The target is the ascorbate-specific PTS system EIIA component from Micrococcales.

Target sequence: MIHDILTPDRISVAESLTWEEAIRHAAAPLVADGSVLETYVDRVVQSVQEPDGTYMDLGFGVTLAHARPEAGALTTSLSILTLRQPTLLADAPDHPLSTVLFLAAADATSHQDALRELAAVLMDPQKRDVLTGASQAEDIIALFEAP

Starting minibinder: SRKVTLEEREELIKELSKMRKAYYKAAAAKRKDGSAKGEVKRLHKEIVKYAKKEILVLADELEQVKESDTEEGDEIFLALANMALIGLEGEDLQ

A model of the two together, with the target as the first chain:
């Protein structure tokens, strides 16, 4: 599923951003092509700022930035941003952020499928290193193709 | 996963965050000097039971993860627990 929605223009690397800038930068291609509304991105940022909003931190420097589809997820989509200089999710000292996985799931089935595919990558140390290591877009997309 | 209200989802996030913080501390103590083994075992079961009870995405995968003596293994377990919670949908309430 992810290999069909994840394209090179949705994968980016930046040098240094705040946590909010990183989320918005990751989301920008999805807003531009109409996959998500700006309200969806705003809701994600707001959720991070709410109590316990750092639950989106999966460890390994990875944040899974998401909101409910009613906030403006029009098409199931994923974008990925890697930061060369880590930042802190919600400015929280114990939540380092160097990889944003920005997920919009338009329905429950695609949501669950995306989570299972992302989990499989995160559980595999070699695949996790490719995901988080500022790799080329083609190598990141290949993580989600069937062998 | 099941649909929940936004208030129910916030409460579930709060409860998992408490269990995660407790697990993280107990697991670190276990790795350091073997203390807190019983607390790690209890919290591991509680987190799995919670995920199964609340019908979270990845609850079956989480149940299959064994207790670990490594930081990486403990982080994988907690990552799966958070991803299971992320799979919940909430409804907007007035």
């Amino acid at each position: 599923m992810i290999h069909d929605i994840l394209t090179p223009d949705r994968i980016s690397v930046a040098e240094s951003l705040t946590w909010e800038e990183a989320i918005r930068h990751a989301a920008a291609p999805l807003v531009a092509d109409g996959s998500v509304l700006e309200t969806y991105v705003d809701r994600v940022v707001q959720s991070v700022q709410e109590p316990d909003g750092t639950y989106m931190d999966l460890g390994f420097g990875v944040t899974l930035a998401h909101a409910r589809p009613e906030a403006g997820a029009l098409t199931t989509s994923l974008s990925i941003l890697t930061l060369r200089q880590p930042t802190l999710l919600a400015d929280a000292p114990d939540h380092p952020l160097s990889t944003v996985l920005f997920l919009a799931a338009a329905d429950a089935t695609s949501h669950q499928d995306a989570l299972r595919e992302l989990a499989a990558v995160l559980m595999d140390p070699q695949k996790r290193d490719v995901l988080t290591g500022a790799s080329q877009a083609e190598d990141i997309i290949a993580l989600f193709e069937a062998p | 996963s099941r649909k929940v209200t936004l208030e129910e989802r916030e409460e579930l996030i709060k409860e998992l965050s408490k269990m995660r913080k407790a697990y993280y501390k107990a697991a670190a103590a276990k790795r350091k000097d073997g203390s807190a083994k019983g607390e790690v075992k209890r919290l591991h079961k509680e987190i799995v039971k919670y995920a199964k009870k609340e019908i979270l995405v990845l609850a079956d995968e989480l149940e299959q993860v064994k207790e670990s003596d490594t930081e990486e293994g403990d982080e994988i377990f907690l990552a799966l627990a958070n991803m299971a919670l992320i799979g919940l949908e909430g409804e907007d309430l007035q």

All structures and binding effects here are a computational model's predictions, and none has been measured.

## Mutant 1: I13L, E61L, E75K

In the starting design, our first baseline, binder Ile13 rests against target Tyr55, Glu61 forms a salt bridge with target Arg116, and Glu75 lies against target Phe60. The model predicts severely impaired binding for I13L, E61L and E75K together.

It cannot place this mutant on the target with confidence, so there are no new contacts to read. Leucine cannot form the salt bridge, which may contribute, but no single replacement can be blamed. The baseline stays.

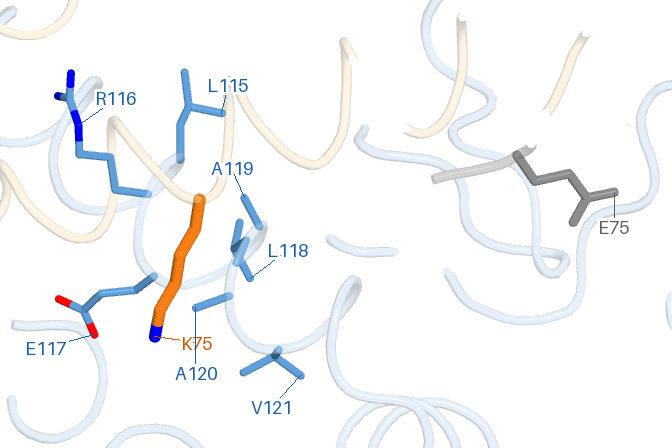
E75K, with the mutant overlaid on the earlier design's pose, shows the old side chain in gray, the new one in orange, and target residues Leu115 to Val121 in blue. Throughout, dashed lines are the polar contacts of just the one model drawn; the text counts only contacts that most of the models share.

## Mutant 2: E89D

Binder Glu89, in helix 4, only grazes target Arg68. E89D is predicted to be beneficial for binding.

Asp89 hydrogen-bonds to target Tyr55 and His66 and sits against His66 and Arg68. In this background, the shorter side chain probably holds the same negative charge in a better spot among these polar groups. This becomes the baseline.

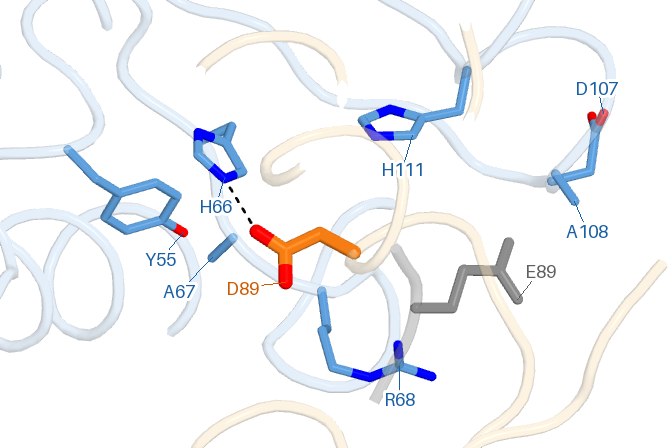
E89D is shown with target Tyr55, His66, Arg68 and His111.

## Mutant 3: I76Y, M83G, I86V

All three positions are in binder helix 4. Ile76 touches target Phe60, and Met83 nestles among target Leu58, Leu115, Leu118 and Ala119. Ile86 contacts target Tyr55, Leu64, His66 and Leu115, with a backbone hydrogen bond to His111. With I76Y, M83G and I86V, the modelled complex seems far more loosely bound.

No reliable binding arrangement emerges. My main suspect is M83G, since glycine would empty a hydrophobic pocket and tends to weaken helices, but the smaller valine and bulkier tyrosine could also matter. The baseline is unchanged.

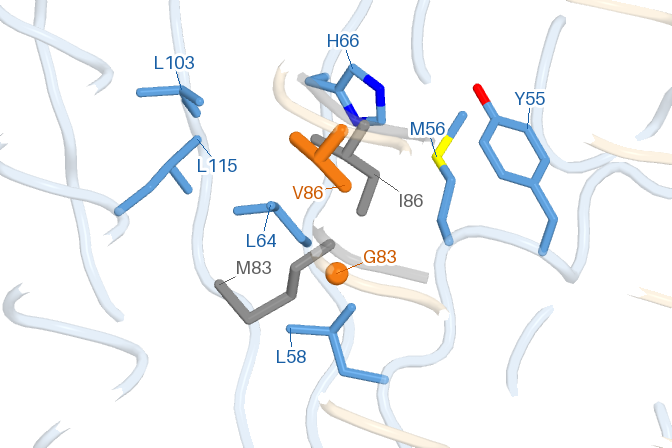
I86V and M83G are shown with target Tyr55, Leu58, Leu64, His66 and Leu115.

## Mutant 4: Y50F, I76L, D92E

Binder Tyr50, in helix 2, has no lasting target contact. Ile76 leans on target Phe60, and Asp92, in the final loop, brushes target Arg68. The predicted verdict on Y50F, I76L and D92E is that they stabilize binding.

Phe50 and Glu92 engage the target no more than their predecessors, while Leu76 now meets target Leu122 and Met123. Binder Glu75 gains contact with target Gly59 and a hydrogen bond to the Phe60 backbone, and binder Leu58 reaches target Leu115, although Asp89 slips off Arg68. Leucine's shape plausibly suits this greasy patch, but its effect is not isolated. All three replacements join the baseline.

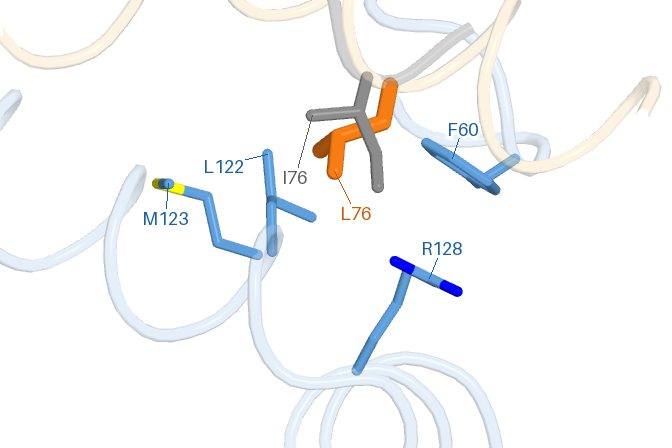
I76L is shown with target Phe60, Leu122, Met123 and Arg128.

## Mutant 5: A79R

Binder Ala79, in helix 4, sits against target Leu58. The model's output for A79R is impaired binding.

Arg79 hydrogen-bonds to the backbone of target Leu58 and touches Phe60, and binder Val57 and Leu58 gain contacts with the helix around target Arg116. However, binder Arg9 and Ile13 both lose target Tyr55, and Ser1 loses its hydrogen bond to target Gln112. Fitting in a long, charged side chain may shift the whole binder, costing more than it gains locally. Ala79 stays.

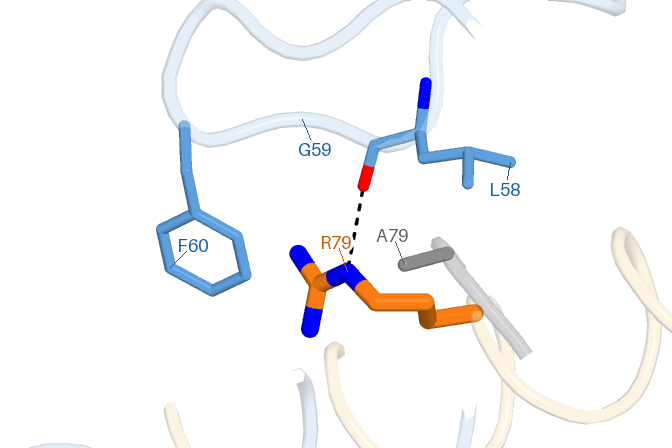
A79R is shown with target Leu58, Gly59 and Phe60.

## Mutant 6: S1E, L58A, L76F

Binder Ser1 hydrogen-bonds to target Gln112, the binder's loop residue Leu58 lies against target Leu115 and Arg116, and Leu76 touches target Leu122 and Met123. Together, S1E, L58A and L76F are predicted to be strongly detrimental.

Neither Glu1 nor Ala58 keeps a steady contact, while Phe76 retains leucine's partners and adds target Phe60. Binder Asp89 gains a backbone hydrogen bond with target Arg68, but Glu61 loses its salt bridge to target Arg116 and Leu80 loses target Ala119. Removing the hydrophobic bulk at binder position 58 is a likely cause, though the ring at 76 may also crowd its neighbors. None is kept.

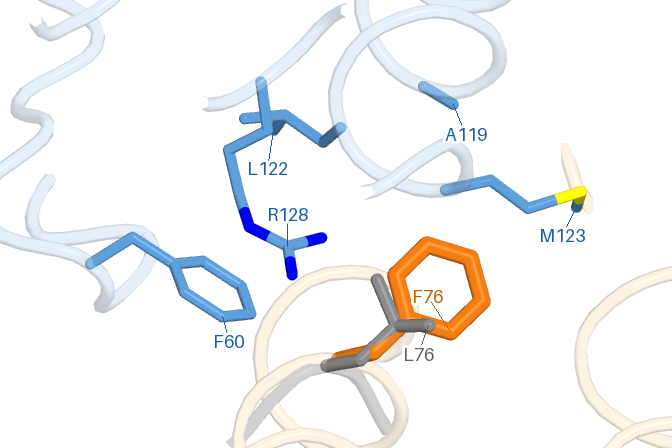
L76F is shown with target Phe60, Ala119, Leu122, Met123 and Arg128.

## Mutant 7: L76Q, D89I

Binder Leu76 covers target Leu122 and Met123, and Asp89 hydrogen-bonds to target Tyr55 and His66. With L76Q and D89I, the predicted complex looks much more loosely bound.

Gln76 keeps only Met123, and Ile89 touches Tyr55 and His66 without being able to hydrogen-bond to them. Binder Glu72 also loses target Arg128, and Glu75 loses Gly59 and the Phe60 backbone. A polar group now faces a greasy patch and a greasy group faces a polar one, so either mismatch could be responsible. The baseline holds.

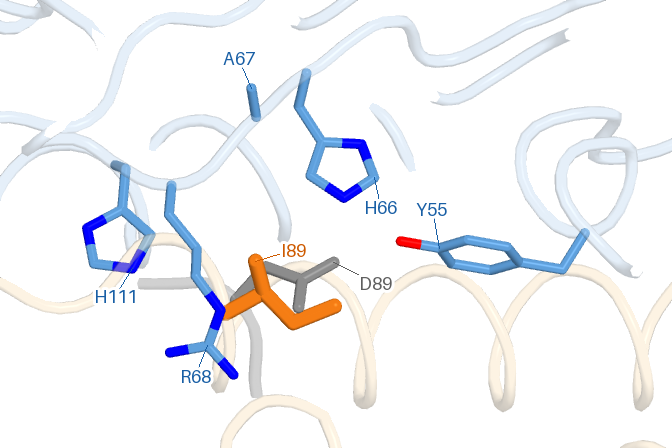
D89I is shown with target Tyr55, His66, Arg68 and His111.

## Mutant 8: I55N, E75K

Binder Ile55 is a loop residue with no persistent target contact. Glu75 touches target Gly59 and Phe60 and hydrogen-bonds to the Phe60 backbone. For I55N with E75K, the computed verdict is stabilizing for binding.

Asn55 also stays off the target, and Lys75 keeps only the contact with Phe60. Binder helix 1 changes partners: Arg9 and Ile13 leave target Tyr55, Arg9 meets target Arg68, Glu10 forms a salt bridge with that arginine, and Lys21 reaches target Asp52. The Ser1 hydrogen bond to Gln112 goes too.

The new charge pairing may help, though the local contacts don't explain how either replacement brings it about. E75K was also in mutant 1, so its company evidently matters. Both replacements enter the baseline.

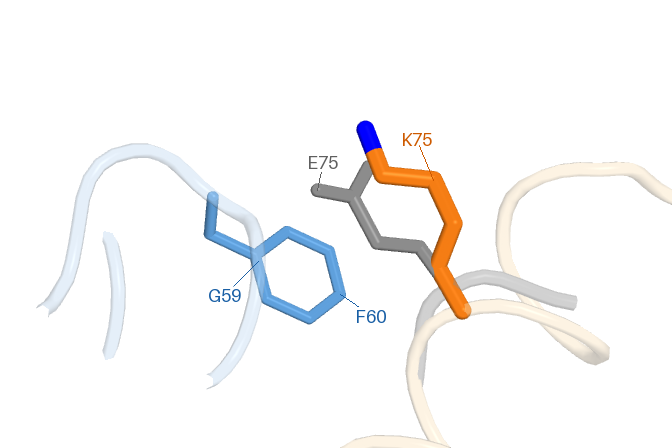
E75K is shown with target Gly59 and Phe60.

## Mutant 9: V4I

Binder Val4, in the N-terminal loop, makes no steady contact with the target. The model reports essentially unaltered binding for V4I.

Ile4 makes none either, so the extra methylene presumably has nothing on the target to press against. The baseline keeps valine.

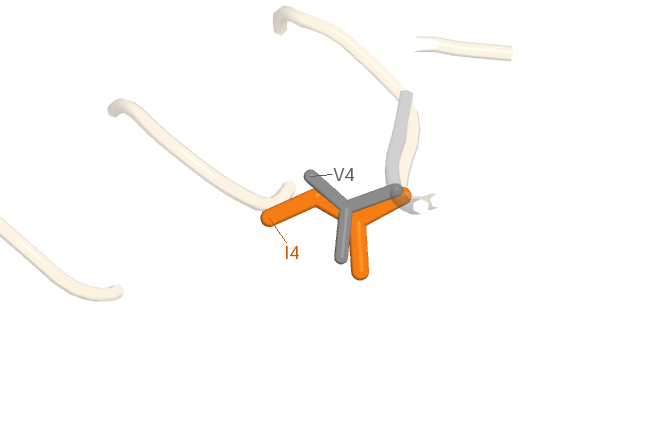
V4I is shown with no target residue near enough to draw.

## Mutant 10: G38E, E46A, L93V

Binder Gly38 and Glu46 are in helix 2 and Leu93 is near the C-terminus, all without lasting target contacts. G38E, E46A and L93V are predicted to be neutral as a set.

The new residues also stay clear, which probably explains why moving a charge and trimming side chains does so little. They are not carried forward.

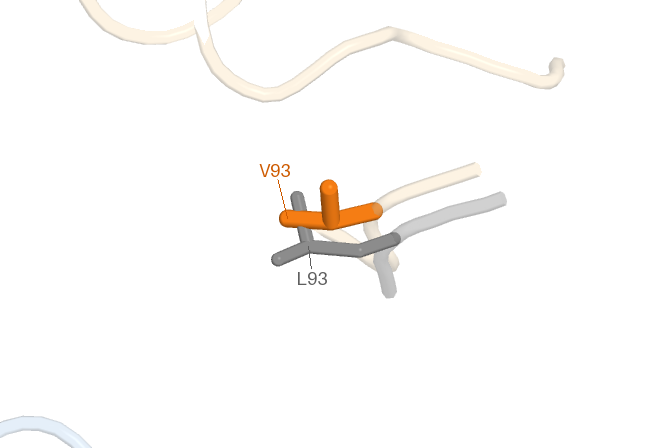
L93V is shown with no target residue in range.

## Mutant 11: V4I, A22E

Neither binder Val4 nor Ala22, in helix 1, holds onto the target. With V4I and A22E, the modelled complex seems about as tightly bound as the baseline.

Both new side chains remain outside the interface. Binder Asp89 loses its close contact with target His66, apparently at little cost. The baseline stays.

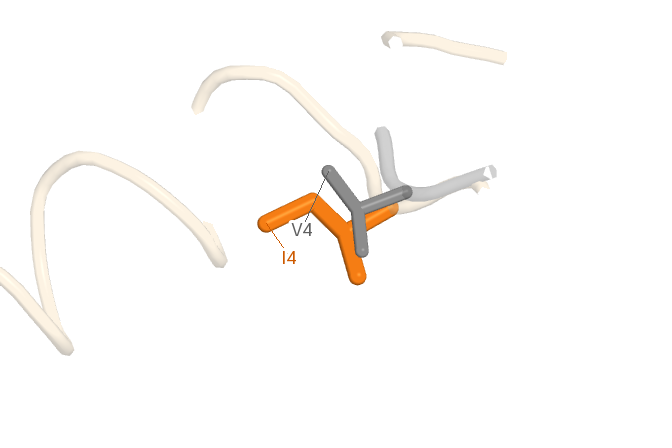
V4I is shown without any target residue close by.

## Mutant 12: E91M

Binder Glu91, in the final loop, skims target Ala108 and Gln112. The predicted verdict on E91M is neutral.

Met91 just brushes Ala108. This position is probably too peripheral for a hydrophobic side chain to bury useful surface, and Glu91 remains.

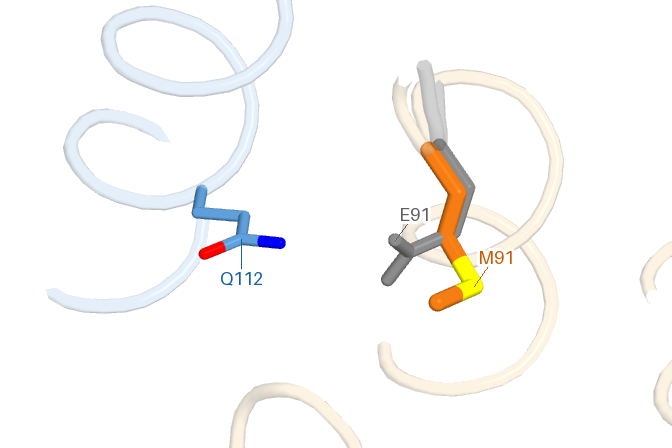
E91M is shown with target Gln112.

## Mutant 13: D60N

Binder Asp60, in helix 3, has no regular partner on the target. The model's result for D60N is binding that is about unchanged.

Asn60 finds no partner either, suggesting that this charge matters little to the interface. The baseline keeps aspartate.

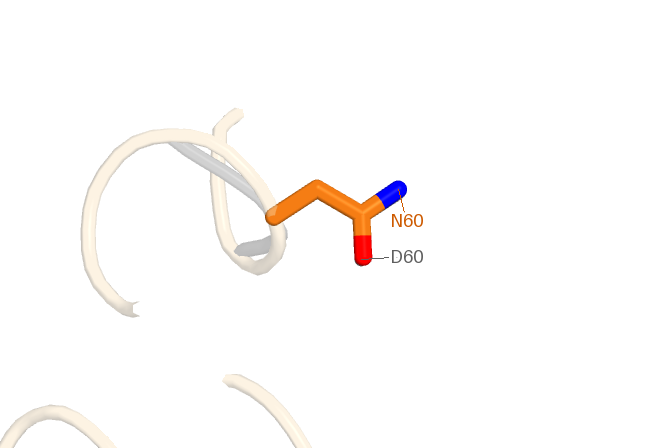
D60N is shown with no target residue near enough to include.

## Mutant 14: L80A

Binder Leu80, in helix 4, fits against target Ala119 and Met123. L80A is predicted to be detrimental to binding.

Ala80 hardly reaches Met123. Binder Leu76 gains target Phe60 and Ile86 gains Leu115, but Glu61, Met83 and Asp89 lose contact with target Met123, Leu64 and Arg68, respectively. As a lone replacement, this is good evidence that leucine's bulk matters, most likely by filling the space against the target helix. Leu80 stays.

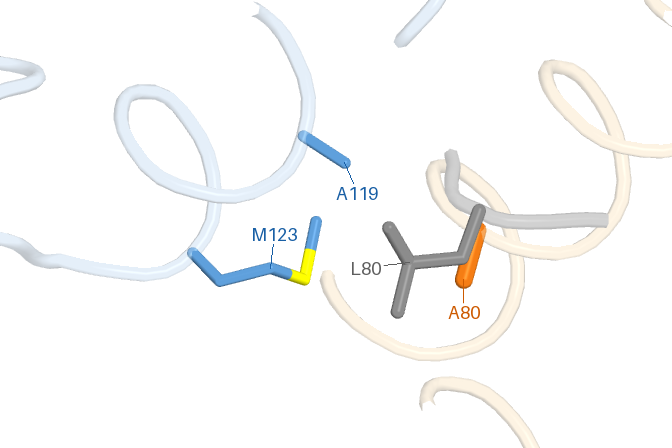
L80A is shown with target Ala119 and Met123.

## Mutant 15: V4I, D60N

Binder Val4 and Asp60 both lack steady target contacts. With V4I and D60N combined, the predicted complex appears roughly as tightly bound.

Neither new residue engages the target, consistent with each one's result alone. The baseline is unchanged.

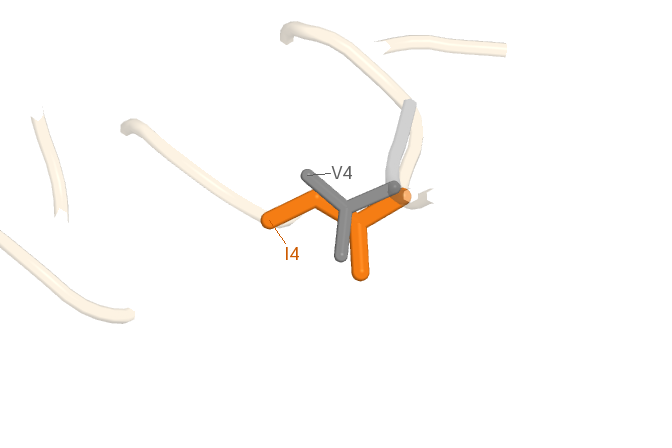
V4I is shown, again with no target residue within range.

## Mutant 16: S1N, D89E

Binder Ser1 lightly brushes target Ala108, Thr109 and Gln112. Asp89 hydrogen-bonds to target Tyr55, lies against His66 and forms a salt bridge with Arg68. The computed verdict on S1N with D89E is neutral.

Asn1 settles against Ala108 and Thr109 and hydrogen-bonds to the latter. Glu89 hydrogen-bonds to Tyr55 and His66 but gives up the salt bridge. Binder Ile86 gains target Leu115, while Arg9 loses Arg68 and Met83 loses Leu64. Gains and losses may cancel, and aspartate's earlier advantage may depend on its background. Neither replacement is kept.

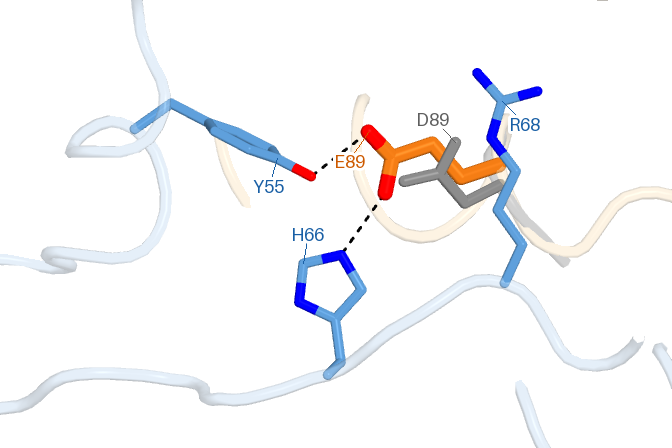
D89E is shown with target Tyr55, His66 and Arg68.

## What this target wants

The best design is mutant 8, which carries Y50F, I55N, E75K, I76L, E89D and D92E. It is predicted to bind far better than the start, with a confidently modelled interface.

Final sequence: SRKVTLEEREELIKELSKMRKAYYKAAAAKRKDGSAKGEVKRLHKEIVKFAKKENLVLADELEQVKESDTEEGDKLFLALANMALIGLDGEELQ

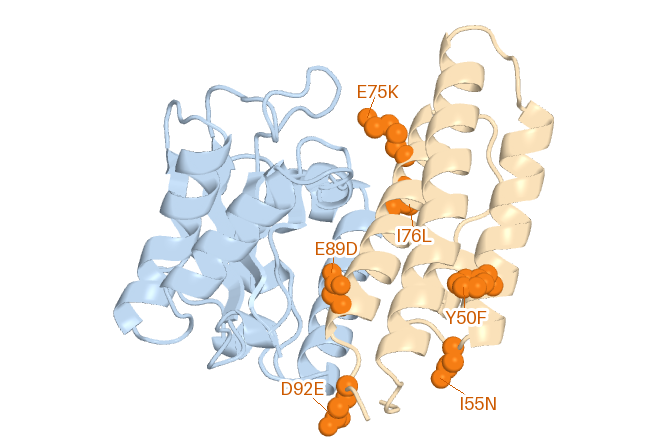
The final complex is shown with the target in pale blue, the binder in pale orange, and side chains that differ from the start as orange spheres.

The predictions favor a hydrophobic face on binder helix 4. Leu76 and Leu80 cover target Met123, Met83 sits among target Leu58, Leu64, Leu115, Leu118 and Ala119, and Ile86 meets Tyr55, Leu64 and His66. A small residue suits binder position 79, and the binder's loop residues Val57 and Leu58 extend the face toward target Arg116. Positions 79 and 80 were tested alone, so the evidence for the others is less direct.

Around this core, the model favors matched polar groups. Binder position 89 suits a carboxylate facing target Tyr55, His66 and Arg68, with aspartate best supported. Binder Asn82 hydrogen-bonds to the backbone of target Tyr55 and Asp57, while Glu10, Lys21 and Glu72 pair with target Arg68, Asp52 and Arg128, respectively.

The predictions argue against shrinking Leu80 or putting arginine at 79. More tentatively, they disfavor trimming binder positions 58, 83 or 86, placing an aromatic or polar residue at 76, or making 89 hydrophobic. The replacements tried at binder positions 4, 22, 38, 46, 60, 91 and 93 make little predicted difference.